The target is a DUF4372 domain-containing protein from Nitrososphaerota, or possibly one domain of it: MENSNLNYTSILNHFVVNSILTEKQTSIIYNKIMKSKPSKKMTSGAYYRQLGQCRTKIRKIVYTLLLLRLFSVLDVGTFSVLDQLNNQLNVMLNKRSDEIDTTTLSNVISLVDDVIAKLVLI

The starting design is a 68-residue minibinder: MSPDARAALRLGERIAREERRRGVDLRLEFVVDSDDGRYWEAHFVDFSGPRFGFPVKLIPASEVRAAA

Predicted complex (target, then binder):
Amino acid sequence: MENSNLNYTSILNHFVVNSILTEKQTSIIYNKIMKSKPSKKMTSGAYYRQLGQCRTKIRKIVYTLLLLRLFSVLDVGTFSVLDQLNNQLNVMLNKRSDEIDTTTLSNVISLVDDVIAKLVLI
Amino acid sequence: MSPDARAALRLGERIAREERRRGVDLRLEFVVDSDDGRYWEAHFVDFSGPRFGFPVKLIPASEVRAAA
């Protein structure tokens, strides 16, 4: 039964679609962080190559954030807003992990998009 | 969705509408019941300022049940 991750999967998919990570990269990162060990059935070379590519992309993302911070495109307030938004999402996902109605999902997605759009003022 | 959750959503939306009439751009995001069952938590985003707000308002469970 796959009920425990349905809400998480829907919101996660929205983030992936709007991110620079691929679904494959997201899966590799998720499994590395949320599971304690890599898949035993994946070839060692292929897995480590993919993981290396993920690490390289994450490093690039972090350097990009530093550049945007240096240029004052993003500021301390931006990161505070993102952290508070993440806290809200965690409350929702932890309390409603079994199911979420389409109205609530639509509201959450729409409001997240609106917050992000207003944070990007260039 | 349960009848209580649907009623909590309606009550939360009413709160948001009342605040918007007063000039506060408050929008309902989601509702959850409290761990002890005494309240429903309505979680909002407040778009009124550049820093946004993320207020939580408690709605007594009895009020939600009455509205269901």
């Amino acid at each position: 039964m796959e009920n425990s991750n349905l809400n998480y999967t829907s919101i996660l998919n929205h983030f992936v679609v709007n991110s620079i990570l691929t679904e494959k990269q997201t899966s590799i990162i998720y499994n590395k962080i949320m599971k304690s060990k890599p898949s035993k059935k994946m070839t060692s070379g292929a897995y480590y190559r993919q993981l290396g590519q993920c690490r390289t992309k994450i490093r690039k993302i972090v350097y990009t954030l530093l550049l945007l911070r240096l240029f004052s495109v993003l500021d301390v307030g931006t990161f505070s807003v993102l952290d508070q938004l993440n806290n809200q999402l965690n409350v929702m996902l932890n309390k409603r992990s079994d199911e979420i109605d389409t109205t609530t999902l639509s509201n959450v997605i729409s409001l997240v998009d609106d917050v992000i759009a207003k944070l990007v003022l260039i | 969705m349960s009848p209580d959750a649907r009623a909590a959503l309606r009550l939360g939306e009413r709160i948001a509408r009342e605040e918007r009439r007063r000039g506060v751009d408050l929008r309902l995001e989601f509702v959850v019941d409290s761990d002890d069952g005494r309240y429903w938590e309505a979680h909002f985003v407040d778009f009124s300022g550049p820093r946004f707000g993320f207020p939580v308002k408690l709605i007594p469970a009895s009020e939600v049940r009455a509205a269901a």

The site is a mostly helical surface in the C-terminal part of the target. Nonpolar residues such as V81, L85, V91, L111 and V115 lie among polar and charged ones, including Q88, K95, D114 and K118. The binder meets this surface with two strands and several loops. Below, every residue numbered 75 or higher belongs to the target, and all others belong to the binder.

All structures and changes in binding described here are computed predictions, not measurements. Each candidate makes one substitution in the reference, the best design so far, and is judged against it.

## Candidate 1: F52P

In the starting design, loop residue F52 rests against the target's V81, V115, K118 and L119. With F52P, the binder is predicted to bind much more strongly, and this candidate becomes the reference.

Proline keeps all those partners except L119. Elsewhere, backbone hydrogen bonds form from L28 to N107 and from G49 to K118, although F47 loses L111 and D33 comes near the like-charged E99. Proline restricts the backbone, so it may favor a loop shape that seats the whole binder better.

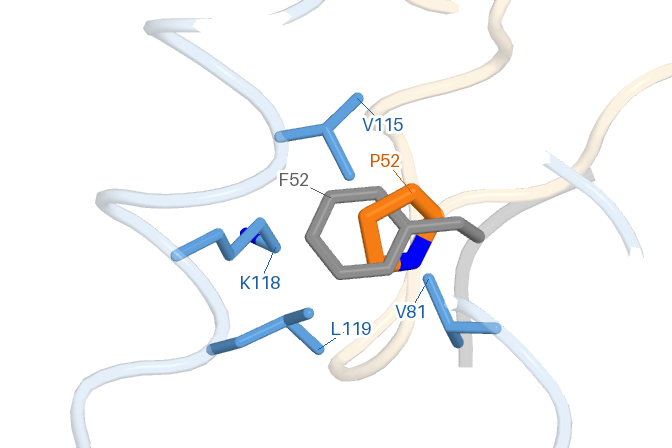
F52P beside target residues V81, V115, K118 and L119, with the old side chain in gray, the new one in orange and the target's residues in blue. These views use one predicted model apiece and draw its polar contacts as dashes; the text follows the consensus of the predictions, so the two can differ.

## Candidate 2: D35N

D35, in a binder loop, forms a salt bridge with the target's K95. In the prediction, the D35N variant looks neither better nor worse than the reference, which keeps D35. Asparagine hydrogen-bonds to the same lysine, suggesting that a neutral polar partner is enough here.

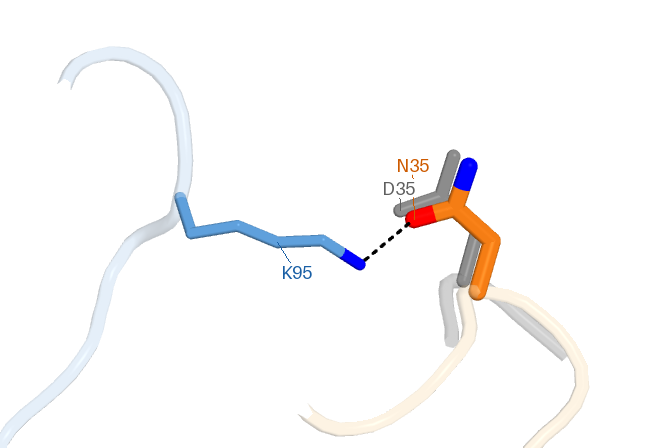
D35N with the target's K95.

## Candidate 3: R51L

Loop residue R51 lies against the target's G77. Against this target, R51L makes for a far worse predicted binder and is set aside. The model cannot place the variant reliably, so there are no new contacts to read. The old contact with G77 does not explain so large an effect.

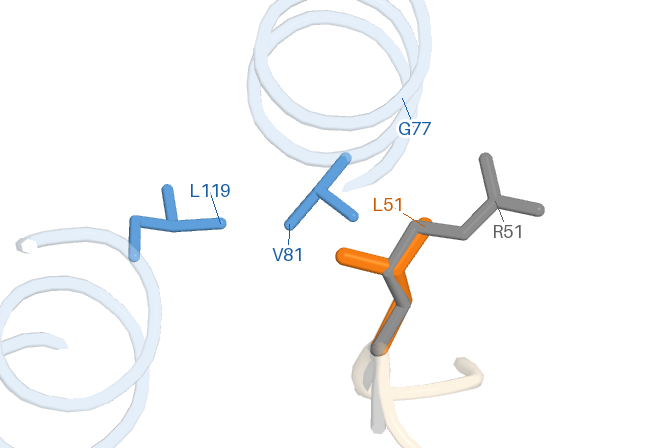
R51L laid onto the reference pose, near target residues G77, V81 and L119.

## Candidate 4: M1N

The binder's first residue, M1, touches D101 in a target loop. Per the model, M1N probably impairs recognition of the target, so methionine stays. Asparagine only grazes D98 and E99, and D33 is no longer close to E99. Parting those like charges should, if anything, help, which points to lost methionine packing as the likely cost.

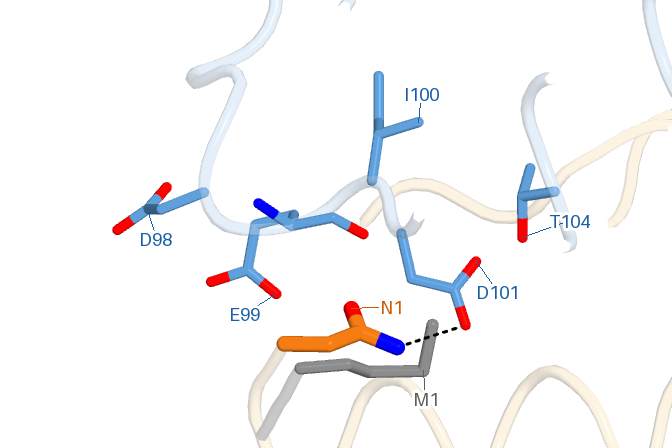
M1N among target residues D98, E99, I100, D101 and T104.

## Candidate 5: F47K

The ring of F47, in a binder loop, sits against the target's D114 and V115. For F47K, the model expects binding to fall sharply, and the reference stands. No dependable arrangement of the complex emerges. A flexible, charged lysine is plausibly a poor replacement for a broad ring covering the nonpolar V115.

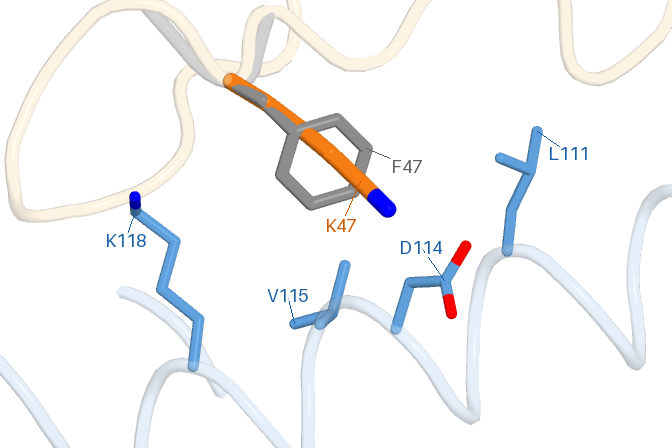
F47K laid onto the reference pose, with target residues L111, D114, V115 and K118.

## Candidate 6: F54D

Loop residue F54 nestles among the target's V81, Q84, L85, Q88 and V115. Predicted affinity following F54D turns out much lower, and F54 is retained. The variant's position on the target is uncertain. Aspartate probably leaves much of the ring's space empty while bringing a charge against nonpolar side chains, where shedding water is costly.

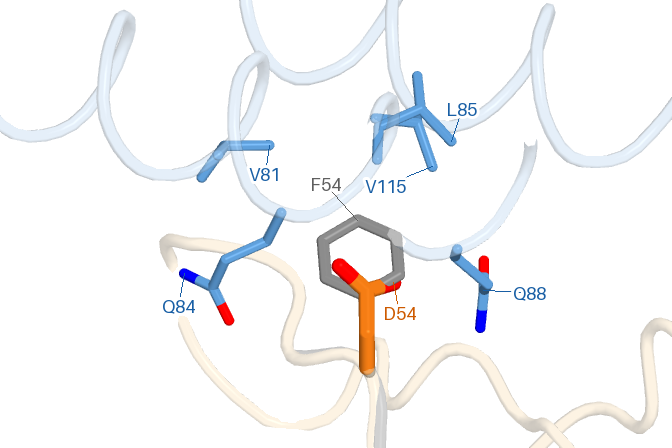
F54D laid onto the reference pose, amid target residues V81, Q84, L85, Q88 and V115.

## Candidate 7: F30L

On the binder's first strand, F30 reaches the target's Q88, V91, M92 and V108. If the binder carries F30L, it is expected to bind far less strongly, so the substitution is dropped. Leucine holds only V108, while nearby V32 picks up V91. Nonpolar character alone seems insufficient: the position apparently needs the breadth of the ring to span this patch.

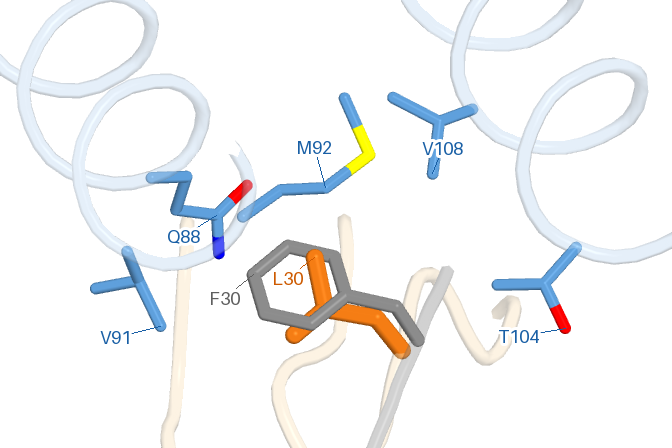
F30L with target residues Q88, V91, M92, T104 and V108.

## Candidate 8: E29M

E29, also on the first strand, hydrogen-bonds to the target's Q88, makes a backbone hydrogen bond with N107, and lies against V108 and L111. The modelled E29M variant looks like a better binder than the reference and replaces it, carrying F52P along.

Methionine packs against Q88 and L111. The target's Q88 now hydrogen-bonds to the binder's H43 and loses its backbone hydrogen bond with F44. The gain may come from removing a charge from partly nonpolar surroundings while Q88 still finds a polar partner.

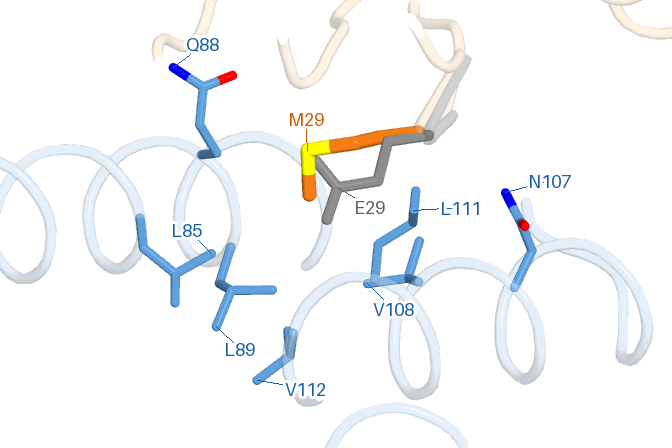
E29M with nearby target residues, including Q88, N107, V108 and L111.

## Candidate 9: S2K

Near the binder's N-terminus, S2 hydrogen-bonds to the target's E99. S2K makes for an essentially unchanged binder in the model and is not adopted. Lysine forms a salt bridge with E99 but also approaches the positive R96, so attraction and repulsion may roughly cancel.

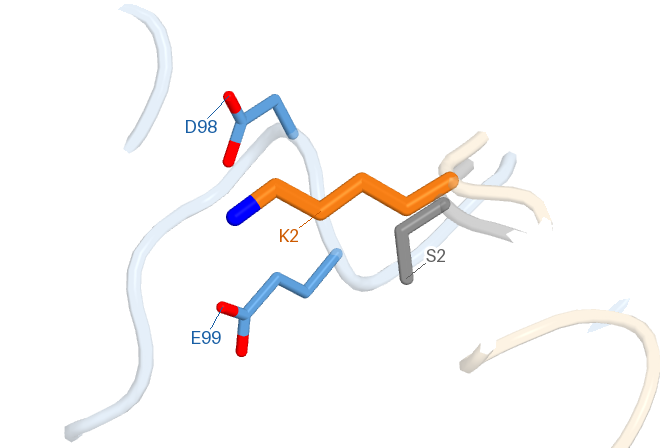
S2K beside target residues D98 and E99.

## Candidate 10: F47K

In the reference that now includes E29M, F47 still contacts the target's D114 and V115. Per the model, F47K probably impairs recognition severely in this background too, and phenylalanine stays.

This time the contacts can be read. Lysine forms a salt bridge with D114, but the bridges from R27 to D114 and from D35 to K95 disappear, as does the contact of P52 with K118. The new charge pair seems to displace an existing one while sacrificing the ring's packing.

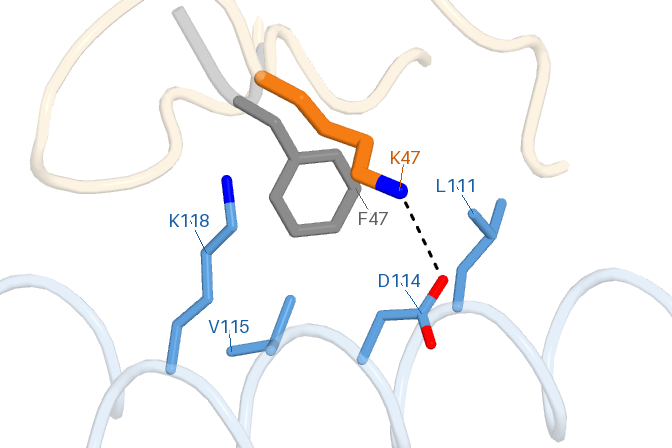
F47K with target residues L111, D114, V115 and K118.

## Candidate 11: P50F

Loop residue P50 only brushes the target's K118. For P50F, the model expects binding to hold, and the reference is unchanged. Phenylalanine reaches the target's L121, but this contact is probably too peripheral to add much.

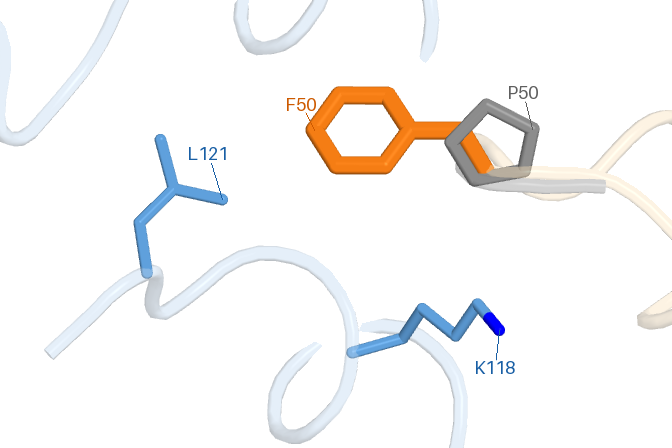
P50F near target residues K118 and L121.

## Candidate 12: F54M

The binder's F54 occupies the patch formed by V81, Q84, L85, Q88 and V115. Computed affinity following F54M turns out lower, so the ring is kept.

Methionine touches the same residues. Meanwhile, Q88 trades its hydrogen bond with H43 for a backbone one with F44, and V45 gains V115. Having the same neighbors need not mean fitting equally well: a flexible chain may fill this space less snugly than a flat ring.

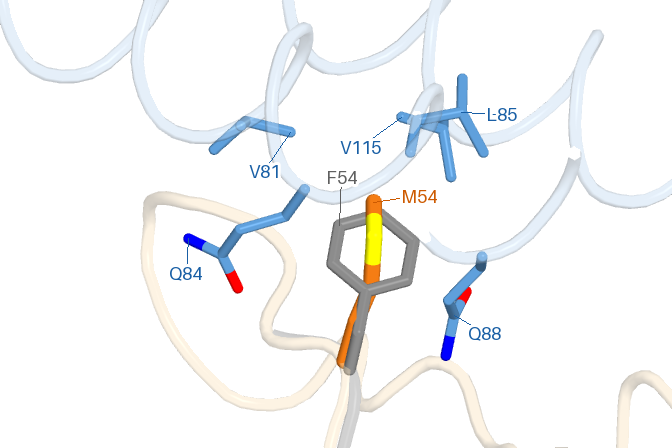
F54M amid target residues V81, Q84, L85, Q88 and V115.

## Candidate 13: R51V

In the current reference, R51 forms a salt bridge with the target's D75 and lies along G77 and V81. Given R51V, the binder is predicted to bind about as strongly, and arginine remains.

Valine makes only glancing contact with V81 and K118. Elsewhere, M1 gains I100 and F47 gains K118, while P52 loses V115. Either the salt bridge contributes little or these small shifts offset its loss.

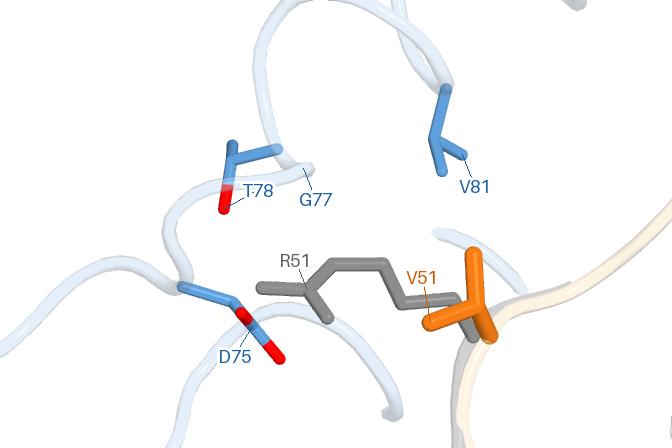
R51V with target residues D75, G77, T78 and V81.

## Candidate 14: M29F

On the first strand, M29 touches the target's Q88 and L111. The M29F variant looks about equal to the reference in predicted binding and is not carried forward. The ring keeps both partners and adds L85, V108 and V112, but the binder's F30 loses V108. The adjacent rings may be sharing out the same surface, with little net gain.

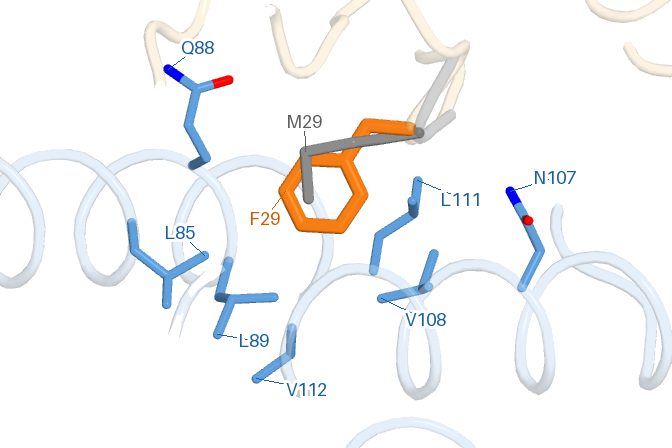
M29F with nearby target residues, including L85, Q88, V108, L111 and V112.

## Candidate 15: F54Y

F54Y adds a hydroxyl to the binder ring that contacts V81, Q84, L85, Q88 and V115. Against the target, this makes for a much poorer predicted binder, and the reference stands. The model finds no trustworthy placement for it. One reasonable inference is that the patch offers the hydroxyl neither room nor a suitably placed hydrogen-bond partner.

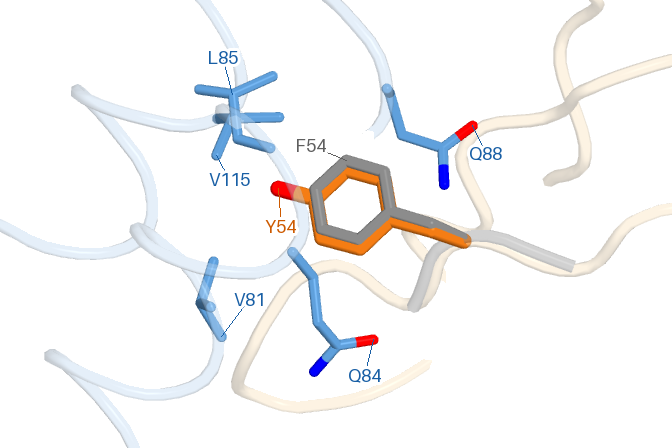
F54Y laid onto the reference pose, with target residues V81, Q84, L85, Q88 and V115.

## Candidate 16: V45F

V45, on the binder's second strand, rests on the target's L111. Per the model, V45F probably weakens recognition greatly, so valine is retained. Phenylalanine contacts V115 instead of L111, while H43 gains packing against Q88 and F54 gains a backbone hydrogen bond to it. Despite these additions, the ring is likely too bulky for valine's place and may disturb the fit around it.

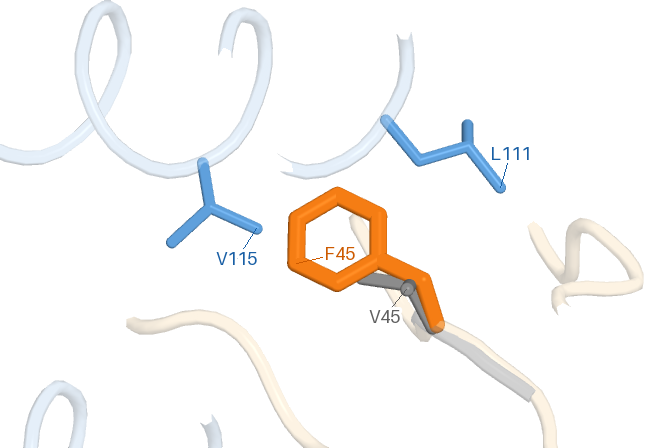
V45F beside target residues L111 and V115.

## Candidate 17: R51Q

The binder's R51 pairs with D75 and touches G77 and V81. For R51Q, the model expects binding to stay level, leaving the reference in place. Glutamine preserves the contacts with G77 and V81 without the salt bridge, which suggests that the charge pair is dispensable.

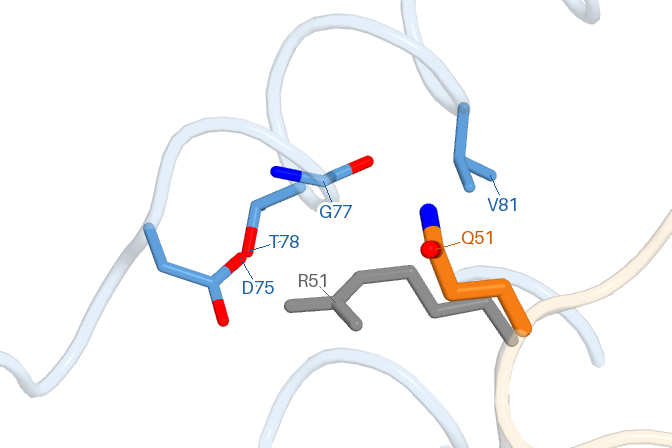
R51Q near target residues D75, G77, T78 and V81.

## Candidate 18: R51E

R51E reverses the charge of the same loop residue, which faces the target's D75, G77 and V81. Modelled affinity turns out about the same, and the reference again keeps arginine.

Glutamate touches G77 and sits near the like-charged D75, where water may screen the repulsion. This tolerance leaves the large predicted loss with R51L unexplained, although that substitution belongs to a background without E29M.

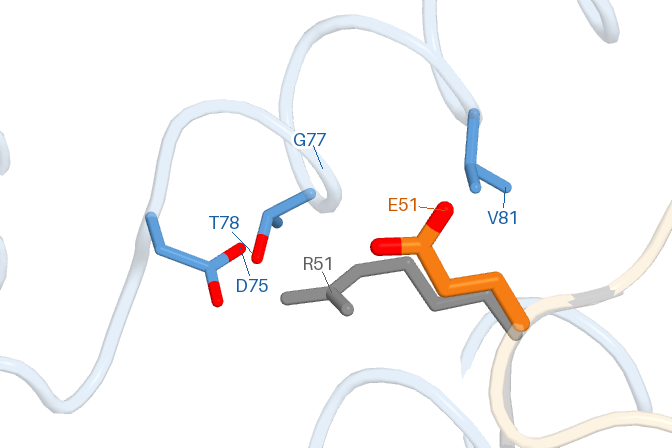
R51E alongside target residues D75, G77, T78 and V81.

## Candidate 19: H43D

On the second strand, H43 hydrogen-bonds to the target's Q88 and leans on V91. With H43D, the binder is expected to bind less strongly, so histidine stays. Aspartate still touches Q88 but loses both the hydrogen bond and V91, while F44 regains its backbone hydrogen bond with Q88. Histidine probably suits the position because it offers a polar group and a packing surface together.

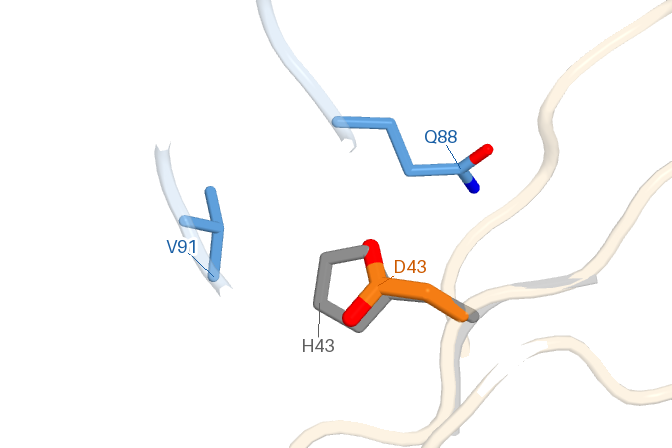
H43D with target residues Q88 and V91.

## The best design and what the target wants

The best design of the series carries F52P and E29M. Its sequence is: MSPDARAALRLGERIAREERRRGVDLRLMFVVDSDDGRYWEAHFVDFSGPRPGFPVKLIPASEVRAAA

It ranks far above the start in predicted binding, and its interface is modelled with confidence.

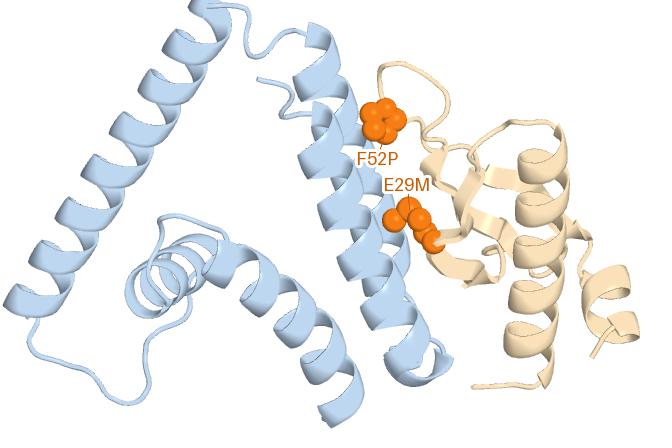
The whole final complex, with the target in pale blue, the binder in pale orange and the side chains that differ from the start as orange spheres.

The predictions favor a closely fitted nonpolar core on the target's helices. The binder's phenylalanines carry much of it: F30 against V91, M92 and V108, F47 against D114 and V115, and F54 in the patch around V81, L85 and V115. Around them, the model prefers proline at loop position 52, a small side chain such as valine at 45, and methionine or phenylalanine at 29. Histidine at 43 gives the target's Q88 a polar partner, and methionine does better than asparagine at position 1.

The charge pairs tested at binder positions 2, 35 and 51 appear to matter less. Position 2 accepts serine or lysine, and 35 accepts aspartate or asparagine. With M29 present, 51 accepts arginine, valine, glutamine or glutamate, though leucine there warrants caution. The predictions argue against putting aspartate at 43 or 54 or lysine at 47, shrinking the ring at 30, or crowding position 45. At 54, they favor phenylalanine even over such close alternatives as methionine and tyrosine.